# Shaping a nanobody against a Streptomyces DUF4873 protein

The target is a DUF4873 domain-containing protein from Streptomyces, and the sequence used here may represent only one domain of it.

Target sequence: MTTYDGPATVTAGGTEYEVTARLTSTSTEWYGSLDVPDGEAAWAIFNTDDHTLRIGDREASFVAQGAGTDMDIQGSGRPPFGS

Starting nanobody (VHH): EVQLVESGGGLVQAGESLRLSCAASGSISPKYVIGWYRQPPGKQREGVAAIDSDDIIQYAESVKGRFAISKANAKNTVYLQMNSLRPEDTAVYYCKVAQRISIYWGQGTQVTVSS

Predicted complex (target, then binder):
């Protein structure tokens, strides 16, 4: 079980958004929450079906599970953090 | 799995109201977001309103003050109350649910607003 708490970049609809991520990774999944800078950014992320989260040089897809600036997410595939 | 059925669409005159319903069936997660999207004729689908499992609500700027999203948890149903309708609100309206790693879409309901 690995965690990440720090800056991340969301790409949604071809636009990048700087967020703060609080993430957990297990052997089978990764998930957590994003602190999104404002409601306009949160709406833009929600309004797009394809999202990626980048931490350093690693990217992964996720599903947004919230509509607000404290946005829960469920990751797809390998996490963009940890080893 | 989740299945979504939209209803309540129709033909109305500008200034009138409609209420759309999105009935969800299947396995509903404790964490989710449900939203309404619309596709105007010849245009891309765009977001209209969203409500999440914590009752946080968001609206597209073009519908604020006119549309209201709500949910009835006992019925697994989300509503979109559309007031002061305009011809530019004409579109197929879709319900979307995002939960866990999955996104589910309804088949859509037509809303036509004549001038």
């Amino acid at each position: 079980m690995t965690t990440y708490d720090g800056p991340a970049t969301v790409t949604a609809g071809g636009t990048e958004y700087e967020v703060t991520a609080r993430l957990t990774s297990t052997s089978t999944e990764w998930y957590g929450s994003l602190d999104v800078p404002d409601g306009e950014a949160a709406w833009a992320i929600f309004n797009t079906d394809d999202h990626t989260l980048r931490i350093g040089d690693r990217e992964a897809s996720f599903v947004a599970q919230g509509a607000g600036t404290d946005m829960d997410i469920q990751g797809s595939g390998r996490p963009p953090f940890g080893s | 799995e989740v299945q979504l059925v939209e209803s309540g669409g129709g033909l109305v005159q500008a200034g009138e109201s409609l209420r759309l319903s999105c009935a969800a069936s299947g396995s509903i997660s404790p964490k989710y977001v449900i939203g309404w999207y619309r596709q105007p004729p010849g245009k891309q689908r765009e977001g209209v309103a969203a409500i999440d499992s914590d009752d946080i609500i968001q609206y597209a700027e073009s519908v604020k003050g006119r549309f209201a999203i709500s949910k009835a948890n006992a019925k697994n149903t989300v509503y979109l109350q559309m007031n002061s309708l305009r011809p530019e609100d004409t579109a197929v309206y879709y319900c979307k649910v995002a939960q866990r790693i999955s996104i589910y879409w309804g088949q859509g309901t037509q809303v036509t607003v004549s001038s």

The site spans a helix carrying the target's W43, F46 and N47, a stretch running from strand into loop between V63 and G68, and a strand bearing D72 and Q74. Loop residues T28, E29 and D49 also belong to it. Both chains are numbered sequentially, without an antibody numbering scheme.

All structures and outcomes here come from computational prediction, and none is measured. Each round is compared with the current lead, initially the starting nanobody. Substitutions always refer to the binder.

## Round 1: V33L

V33L, in CDR1, is expected to give a much stronger binder. Valine lies against the target's F46, Q65 and G66, whereas leucine covers Q65, G66 and A67. The longer side chain plausibly fits this loop better, since glycine and alanine leave its surface accessible.

Elsewhere, the binder's I56 meets the target's A67, and its R100 trades a backbone hydrogen bond with Q65 for a salt bridge with E29. The binder's I101 eases away from Q74. This variant becomes the current lead.

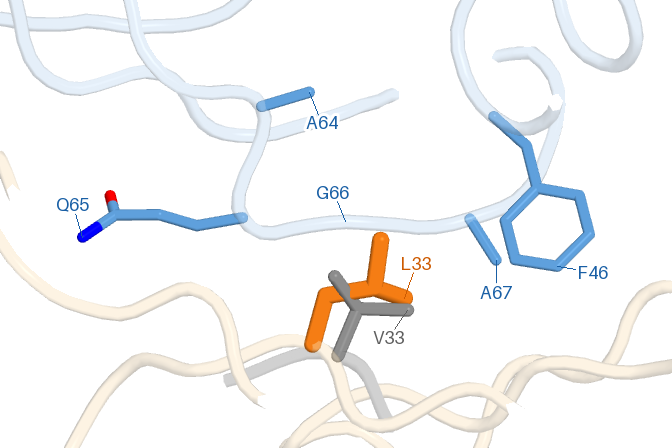
V33L beside target F46 and A64 to A67, with the old side chain in gray, the new one in orange and target residues in blue. Only one of the repeated predictions is pictured each time, with dashes for its possible hydrogen bonds; only those that persist from model to model count as bonds in the text.

## Round 2: K31H and L33S

With K31H and L33S in CDR1, predicted binding is far weaker. The model finds no reliable placement for the variant, so only the old contacts can guide interpretation. Lysine forms a salt bridge with the target's D72, which a shorter, mostly neutral histidine would struggle to keep. Serine offers little of leucine's nonpolar surface. Either loss could be responsible.

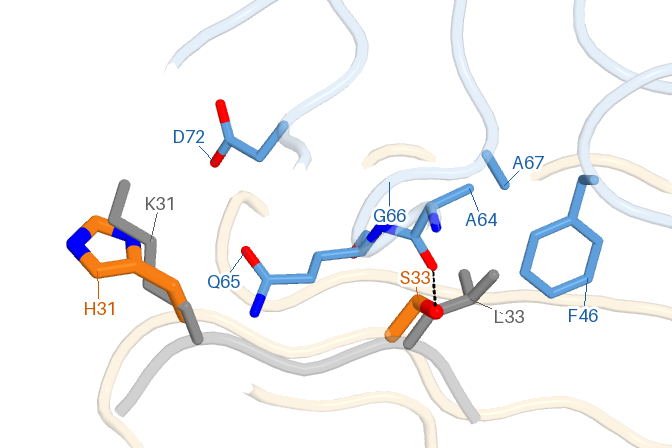
K31H and L33S with target F46, A64 to A67 and D72.

## Round 3: I101L

I101L, in CDR3, scores about level with the current lead. Isoleucine only grazes the target's V63 and Q74 to S76, while leucine rests against Q74 and S76. Closer nonpolar contact with these polar residues appears to add little, and the substitution is not kept.

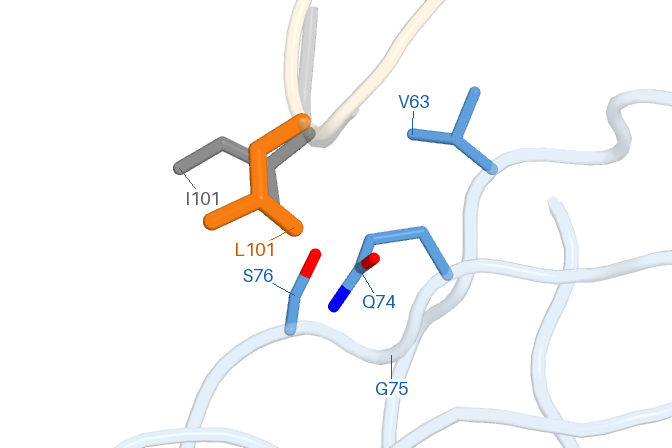
I101L near target V63, Q74, G75 and S76.

## Round 4: D52R and I101T

D52R and I101T together are predicted to destabilize the complex severely. In the lead, D52 of CDR2 sits against the target's G66 and hydrogen-bonds to the A67 backbone. Arginine is much longer and donates hydrogen bonds where aspartate accepts them, making it a likelier culprit than the change at the loosely engaged position 101. The variant's position is too uncertain to confirm this.

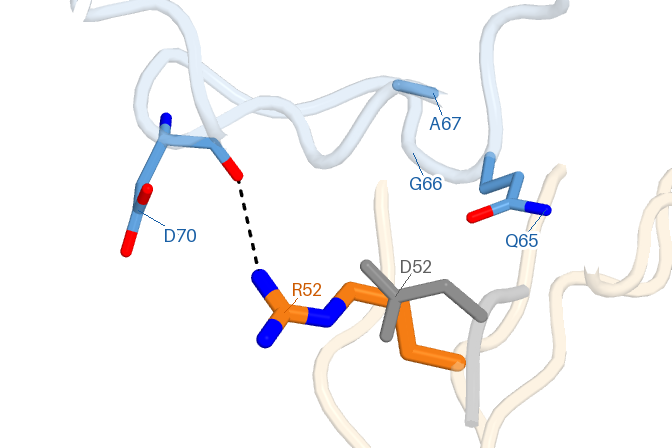
D52R near target Q65, G66, A67 and D70.

## Round 5: R100G and I101R

The modelled interaction gets stronger with R100G and I101R in CDR3. Position 100 gives up its salt bridge with the target's E29, but the glycine backbone hydrogen-bonds to Q65. The new R101 lies along the target's Q74 and hydrogen-bonds to the T28 backbone. An unfavorable approach between the binder's D54 and the target's D72 also disappears.

Glycine may let the loop settle while arginine extends its reach, though their contributions cannot be separated. Both join the current lead.

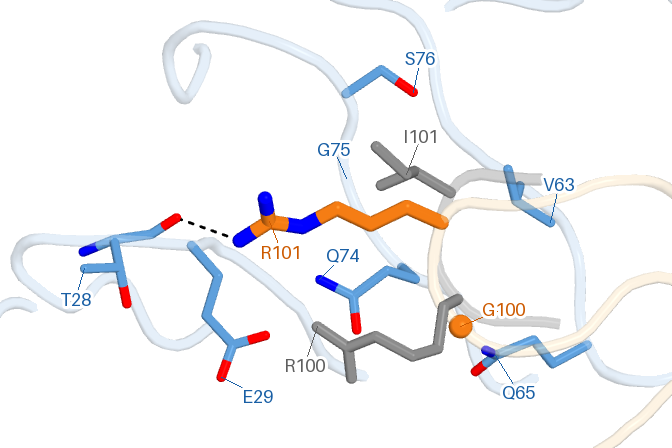
R100G and I101R with target T28, E29, Q65 and Q74.

## Round 6: K31S and Q58S

K31S and Q58S yield a design that scores far below the current lead. S31 cannot form lysine's salt bridge with the target's D72. In CDR2, Q58 touches the target's W43 and A67 and hydrogen-bonds to the A67 backbone, whereas serine retains only W43. Shortening both side chains probably loosens separate parts of the interface at once.

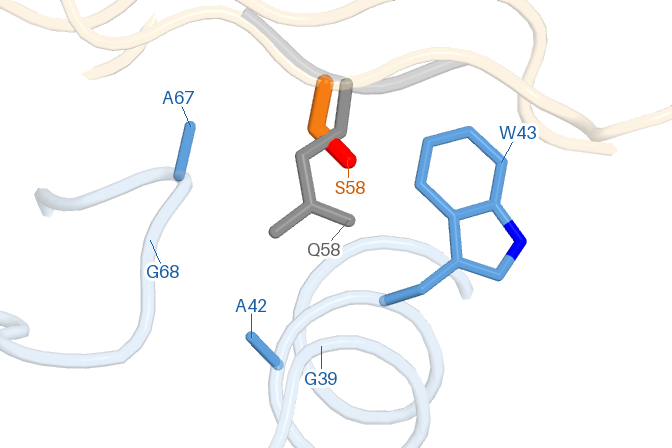
Q58S near target A42, W43, A67 and G68.

## Round 7: Y32F

Y32F leaves predicted binding essentially unchanged. Both rings merely brush the target's Q65, which suggests that this CDR1 hydroxyl contributes little. The lead keeps tyrosine.

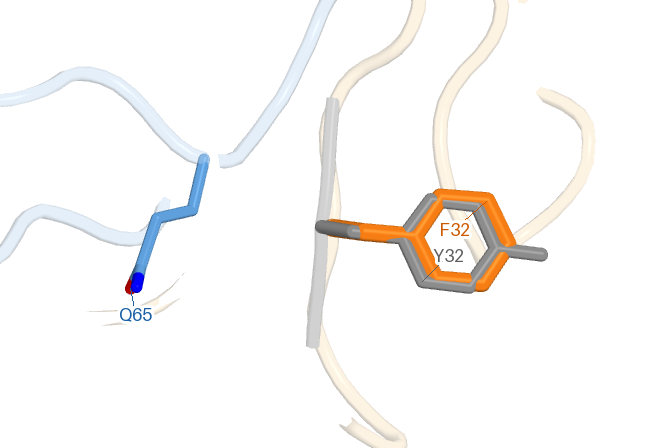
Y32F beside target Q65.

## Round 8: I56W

I56W, in CDR2, is expected to make a weaker binder. Tryptophan keeps isoleucine's contact with the target's A67 and extends to G68, but the binder's Q58 no longer nestles against A67. The large ring may gain its contact at a neighbor's expense, so isoleucine stays.

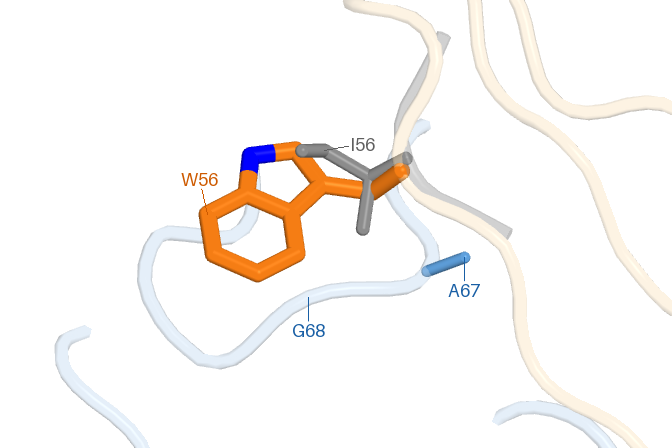
I56W beside target A67 and G68.

## Round 9: Q58I and K96S

Q58I and K96S are together predicted to stabilize the complex. Isoleucine gives up glutamine's hydrogen bond to the target's A67 backbone, but touches F46 as well as W43 and A67. A branched hydrocarbon suits this largely aromatic patch.

In CDR3, S96 loses lysine's salt bridge with the target's D49 and finds no lasting partner, while the binder's L33 loses a contact with F46. Better nonpolar packing at 58 is a plausible source of the gain, although neither substitution is tested alone. Both enter the current lead.

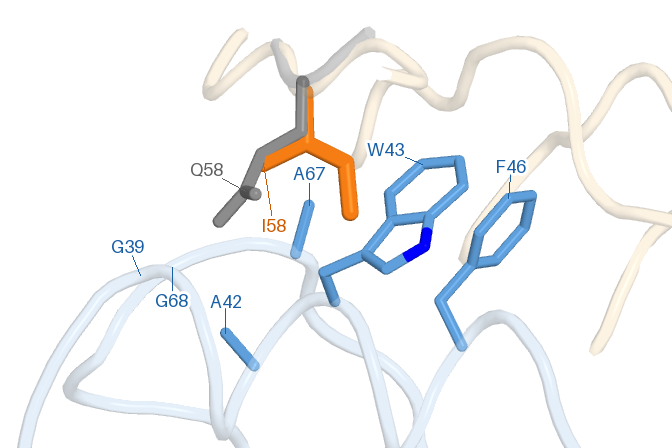
Q58I among target A42, W43, F46 and A67.

## Round 10: L33A and D52L

Predicted binding falls sharply with L33A and D52L, and the model cannot place the variant with confidence. Both original residues hold the target's G66 and A67. Alanine removes most of leucine's surface, and leucine at 52 cannot make aspartate's hydrogen bond to the A67 backbone. The pair probably undermines the same loop contact from two positions.

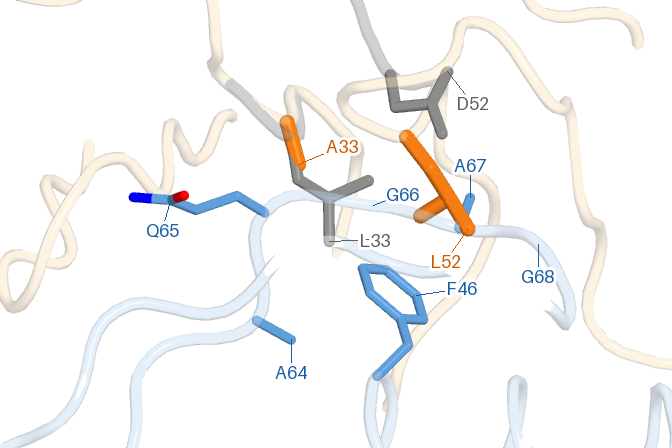
L33A and D52L, drawn on the lead's pose, with target F46 and A64 to G68.

## Round 11: G35R

G35R, in CDR1, scores below the current lead. Glycine hardly reaches the target's F46, whereas arginine lies against it, hydrogen-bonds to its backbone and forms a salt bridge with D49. The binder's L33 also regains F46.

However, the binder's framework Y37 loses its packing and hydrogen bond with F46 and turns to N47, while the binder's G47 loses its backbone hydrogen bond to N47. Arginine's attractive contacts seem to displace a better arrangement.

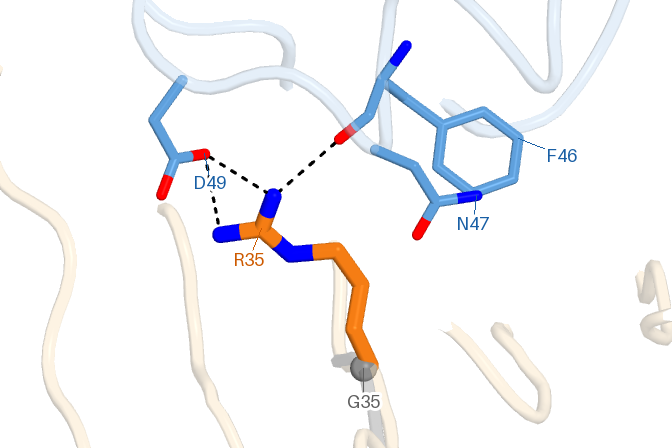
G35R near target F46, N47 and D49.

## Round 12: K31R and Y59V

The modelled interaction weakens with K31R and Y59V. Arginine preserves the salt bridge with the target's D72 but lacks lysine's close packing there. At CDR2 position 59, both tyrosine and valine only skim the target's W43. The cost could come from a poorer fit at 31 or from altered support within the nanobody.

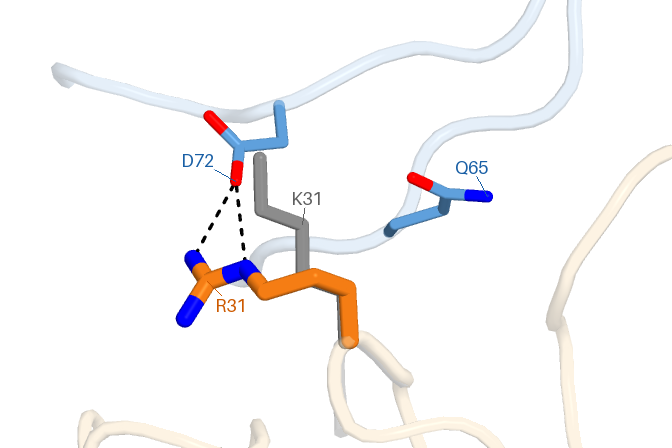
K31R with target Q65 and D72.

## Round 13: L33H

L33H alone is predicted to destabilize the complex greatly, and no dependable binding geometry emerges. A flat, polar ring is presumably a poor replacement for leucine against the target's Q65 to A67. This result isolates position 33 as sensitive, and it is consistent with the setbacks in the pairs containing serine or alanine there.

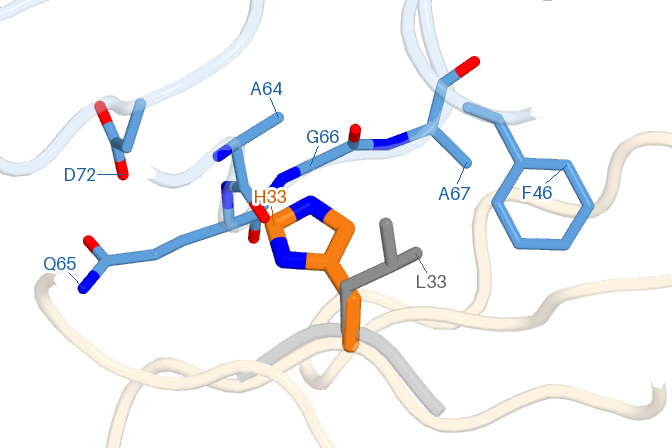
L33H, drawn on the lead's pose, with target F46, A64 to A67 and D72.

## Round 14: Y32N and G100I

Y32N with G100I is expected to be a far weaker binder. Position 32 remains in marginal contact with the target's Q65. I100 loses glycine's backbone hydrogen bond to Q65 and only brushes Q65 and Q74. A branched side chain may restrict the CDR3 backbone, although removing the aromatic ring at 32 could also matter.

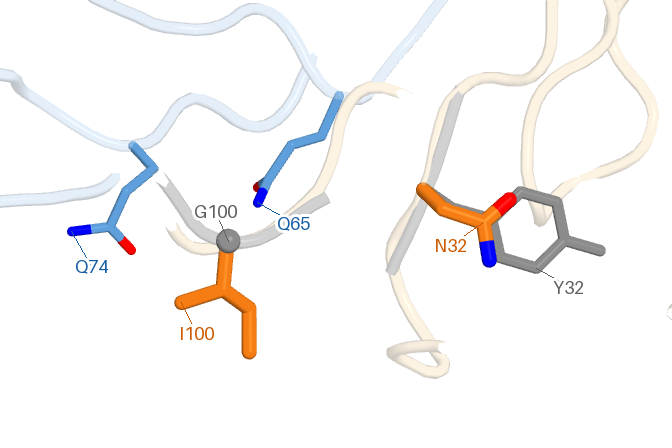
Y32N and G100I near target Q65 and Q74.

## Round 15: G35D and G100I

G35D combined with G100I scores far below the current lead, with no trustworthy model of the complex. Isoleucine again may disturb the hydrogen bond to the target's Q65. Aspartate adds bulk beside the target's F46 and may also repel its D49. Neither explanation can be singled out.

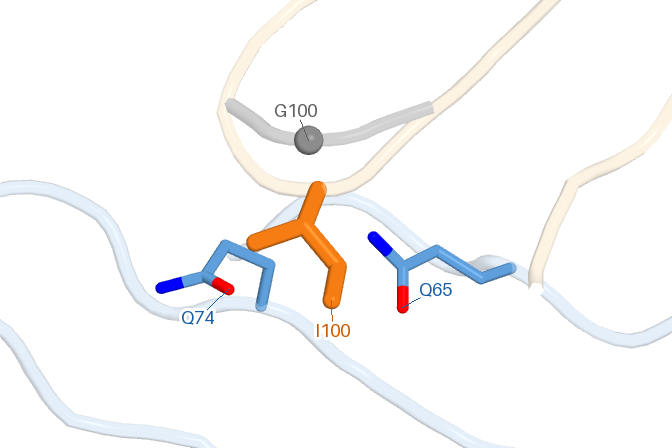
G100I, drawn on the lead's pose, near target Q65 and Q74.

## Round 16: Y59V and A98Y

Y59V and A98Y make the modelled interaction much weaker, leaving the binder's placement unresolved. In the lead, A98 of CDR3 lightly meets the target's V63 to Q65, where a tyrosine ring may not fit. Y59V also appears in the weaker design of round 12, so it may share the blame.

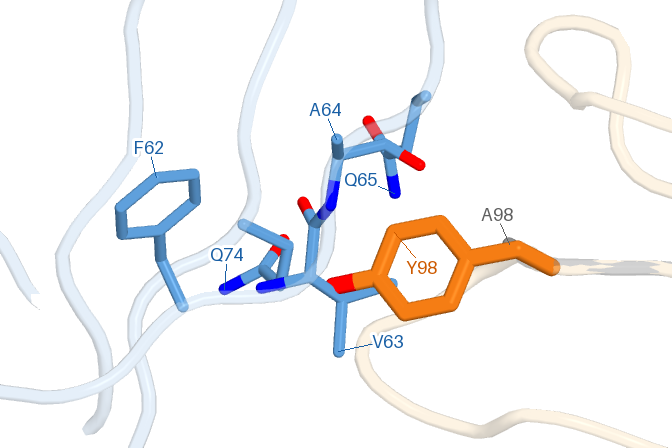
A98Y, drawn on the lead's pose, near target F62 to Q65 and Q74.

## Round 17: Y59K and G100S

Predicted binding is weaker with Y59K and G100S. Serine keeps the backbone hydrogen bond to the target's Q65, and lysine, like tyrosine, scarcely meets W43. The binder's I58 even gains contact with the target's A42. These contacts do not explain the decline, and the lead is unchanged.

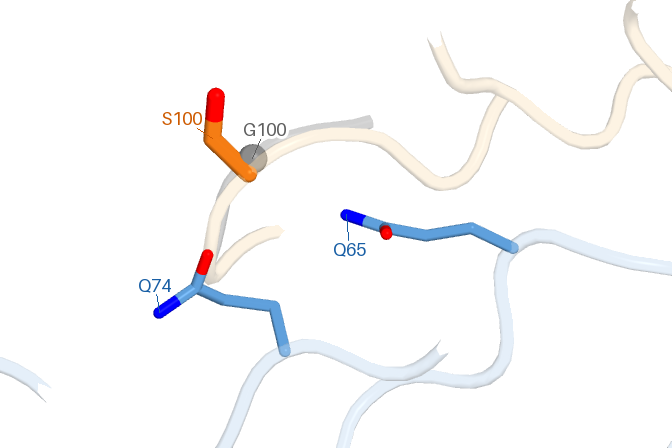
G100S near target Q65 and Q74.

## The resulting design

The best design is the lead from round 9, carrying V33L, Q58I, K96S, R100G and I101R. It is expected to bind much more strongly than the starting nanobody, and its interface is modelled with confidence.

Final sequence: EVQLVESGGGLVQAGESLRLSCAASGSISPKYLIGWYRQPPGKQREGVAAIDSDDIIIYAESVKGRFAISKANAKNTVYLQMNSLRPEDTAVYYCSVAQGRSIYWGQGTQVTVSS

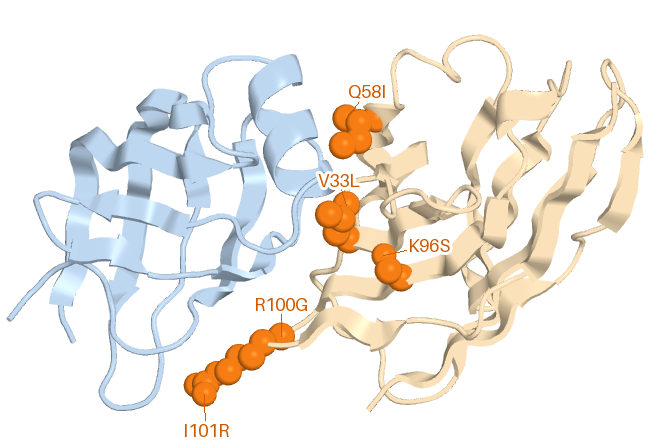
The final complex, with the target in pale blue, the binder in pale orange and side chains that differ from the start as orange spheres.

## What this target wants from a binder

The predictions favor a close fit around the target's Q65 to A67. Leucine at binder position 33 has the clearest support, accompanied by a compact hydrogen-bond acceptor at 52 and isoleucine at 56. The target's W43 and F46 suit nonpolar partners, supplied by the binder's I58, A50, A60 and Y37, with Y37 and G47 adding hydrogen bonds to the helix.

Around this core, the favored design pairs binder K31 with target D72 and binder R45 with target D49. In CDR3, glycine at 100 bonds to the target's Q65, and arginine at 101 reaches T28 and Q74. Support for those two, as for I58, comes from paired substitutions.

The predictions argue against small or polar residues at 33 and added bulk at 35 or 56. Less directly, they caution against enlarging 98, branching at 100, or replacing K31, D52 or Y59. An added contact or salt bridge appears worthwhile only if the surrounding fit survives it.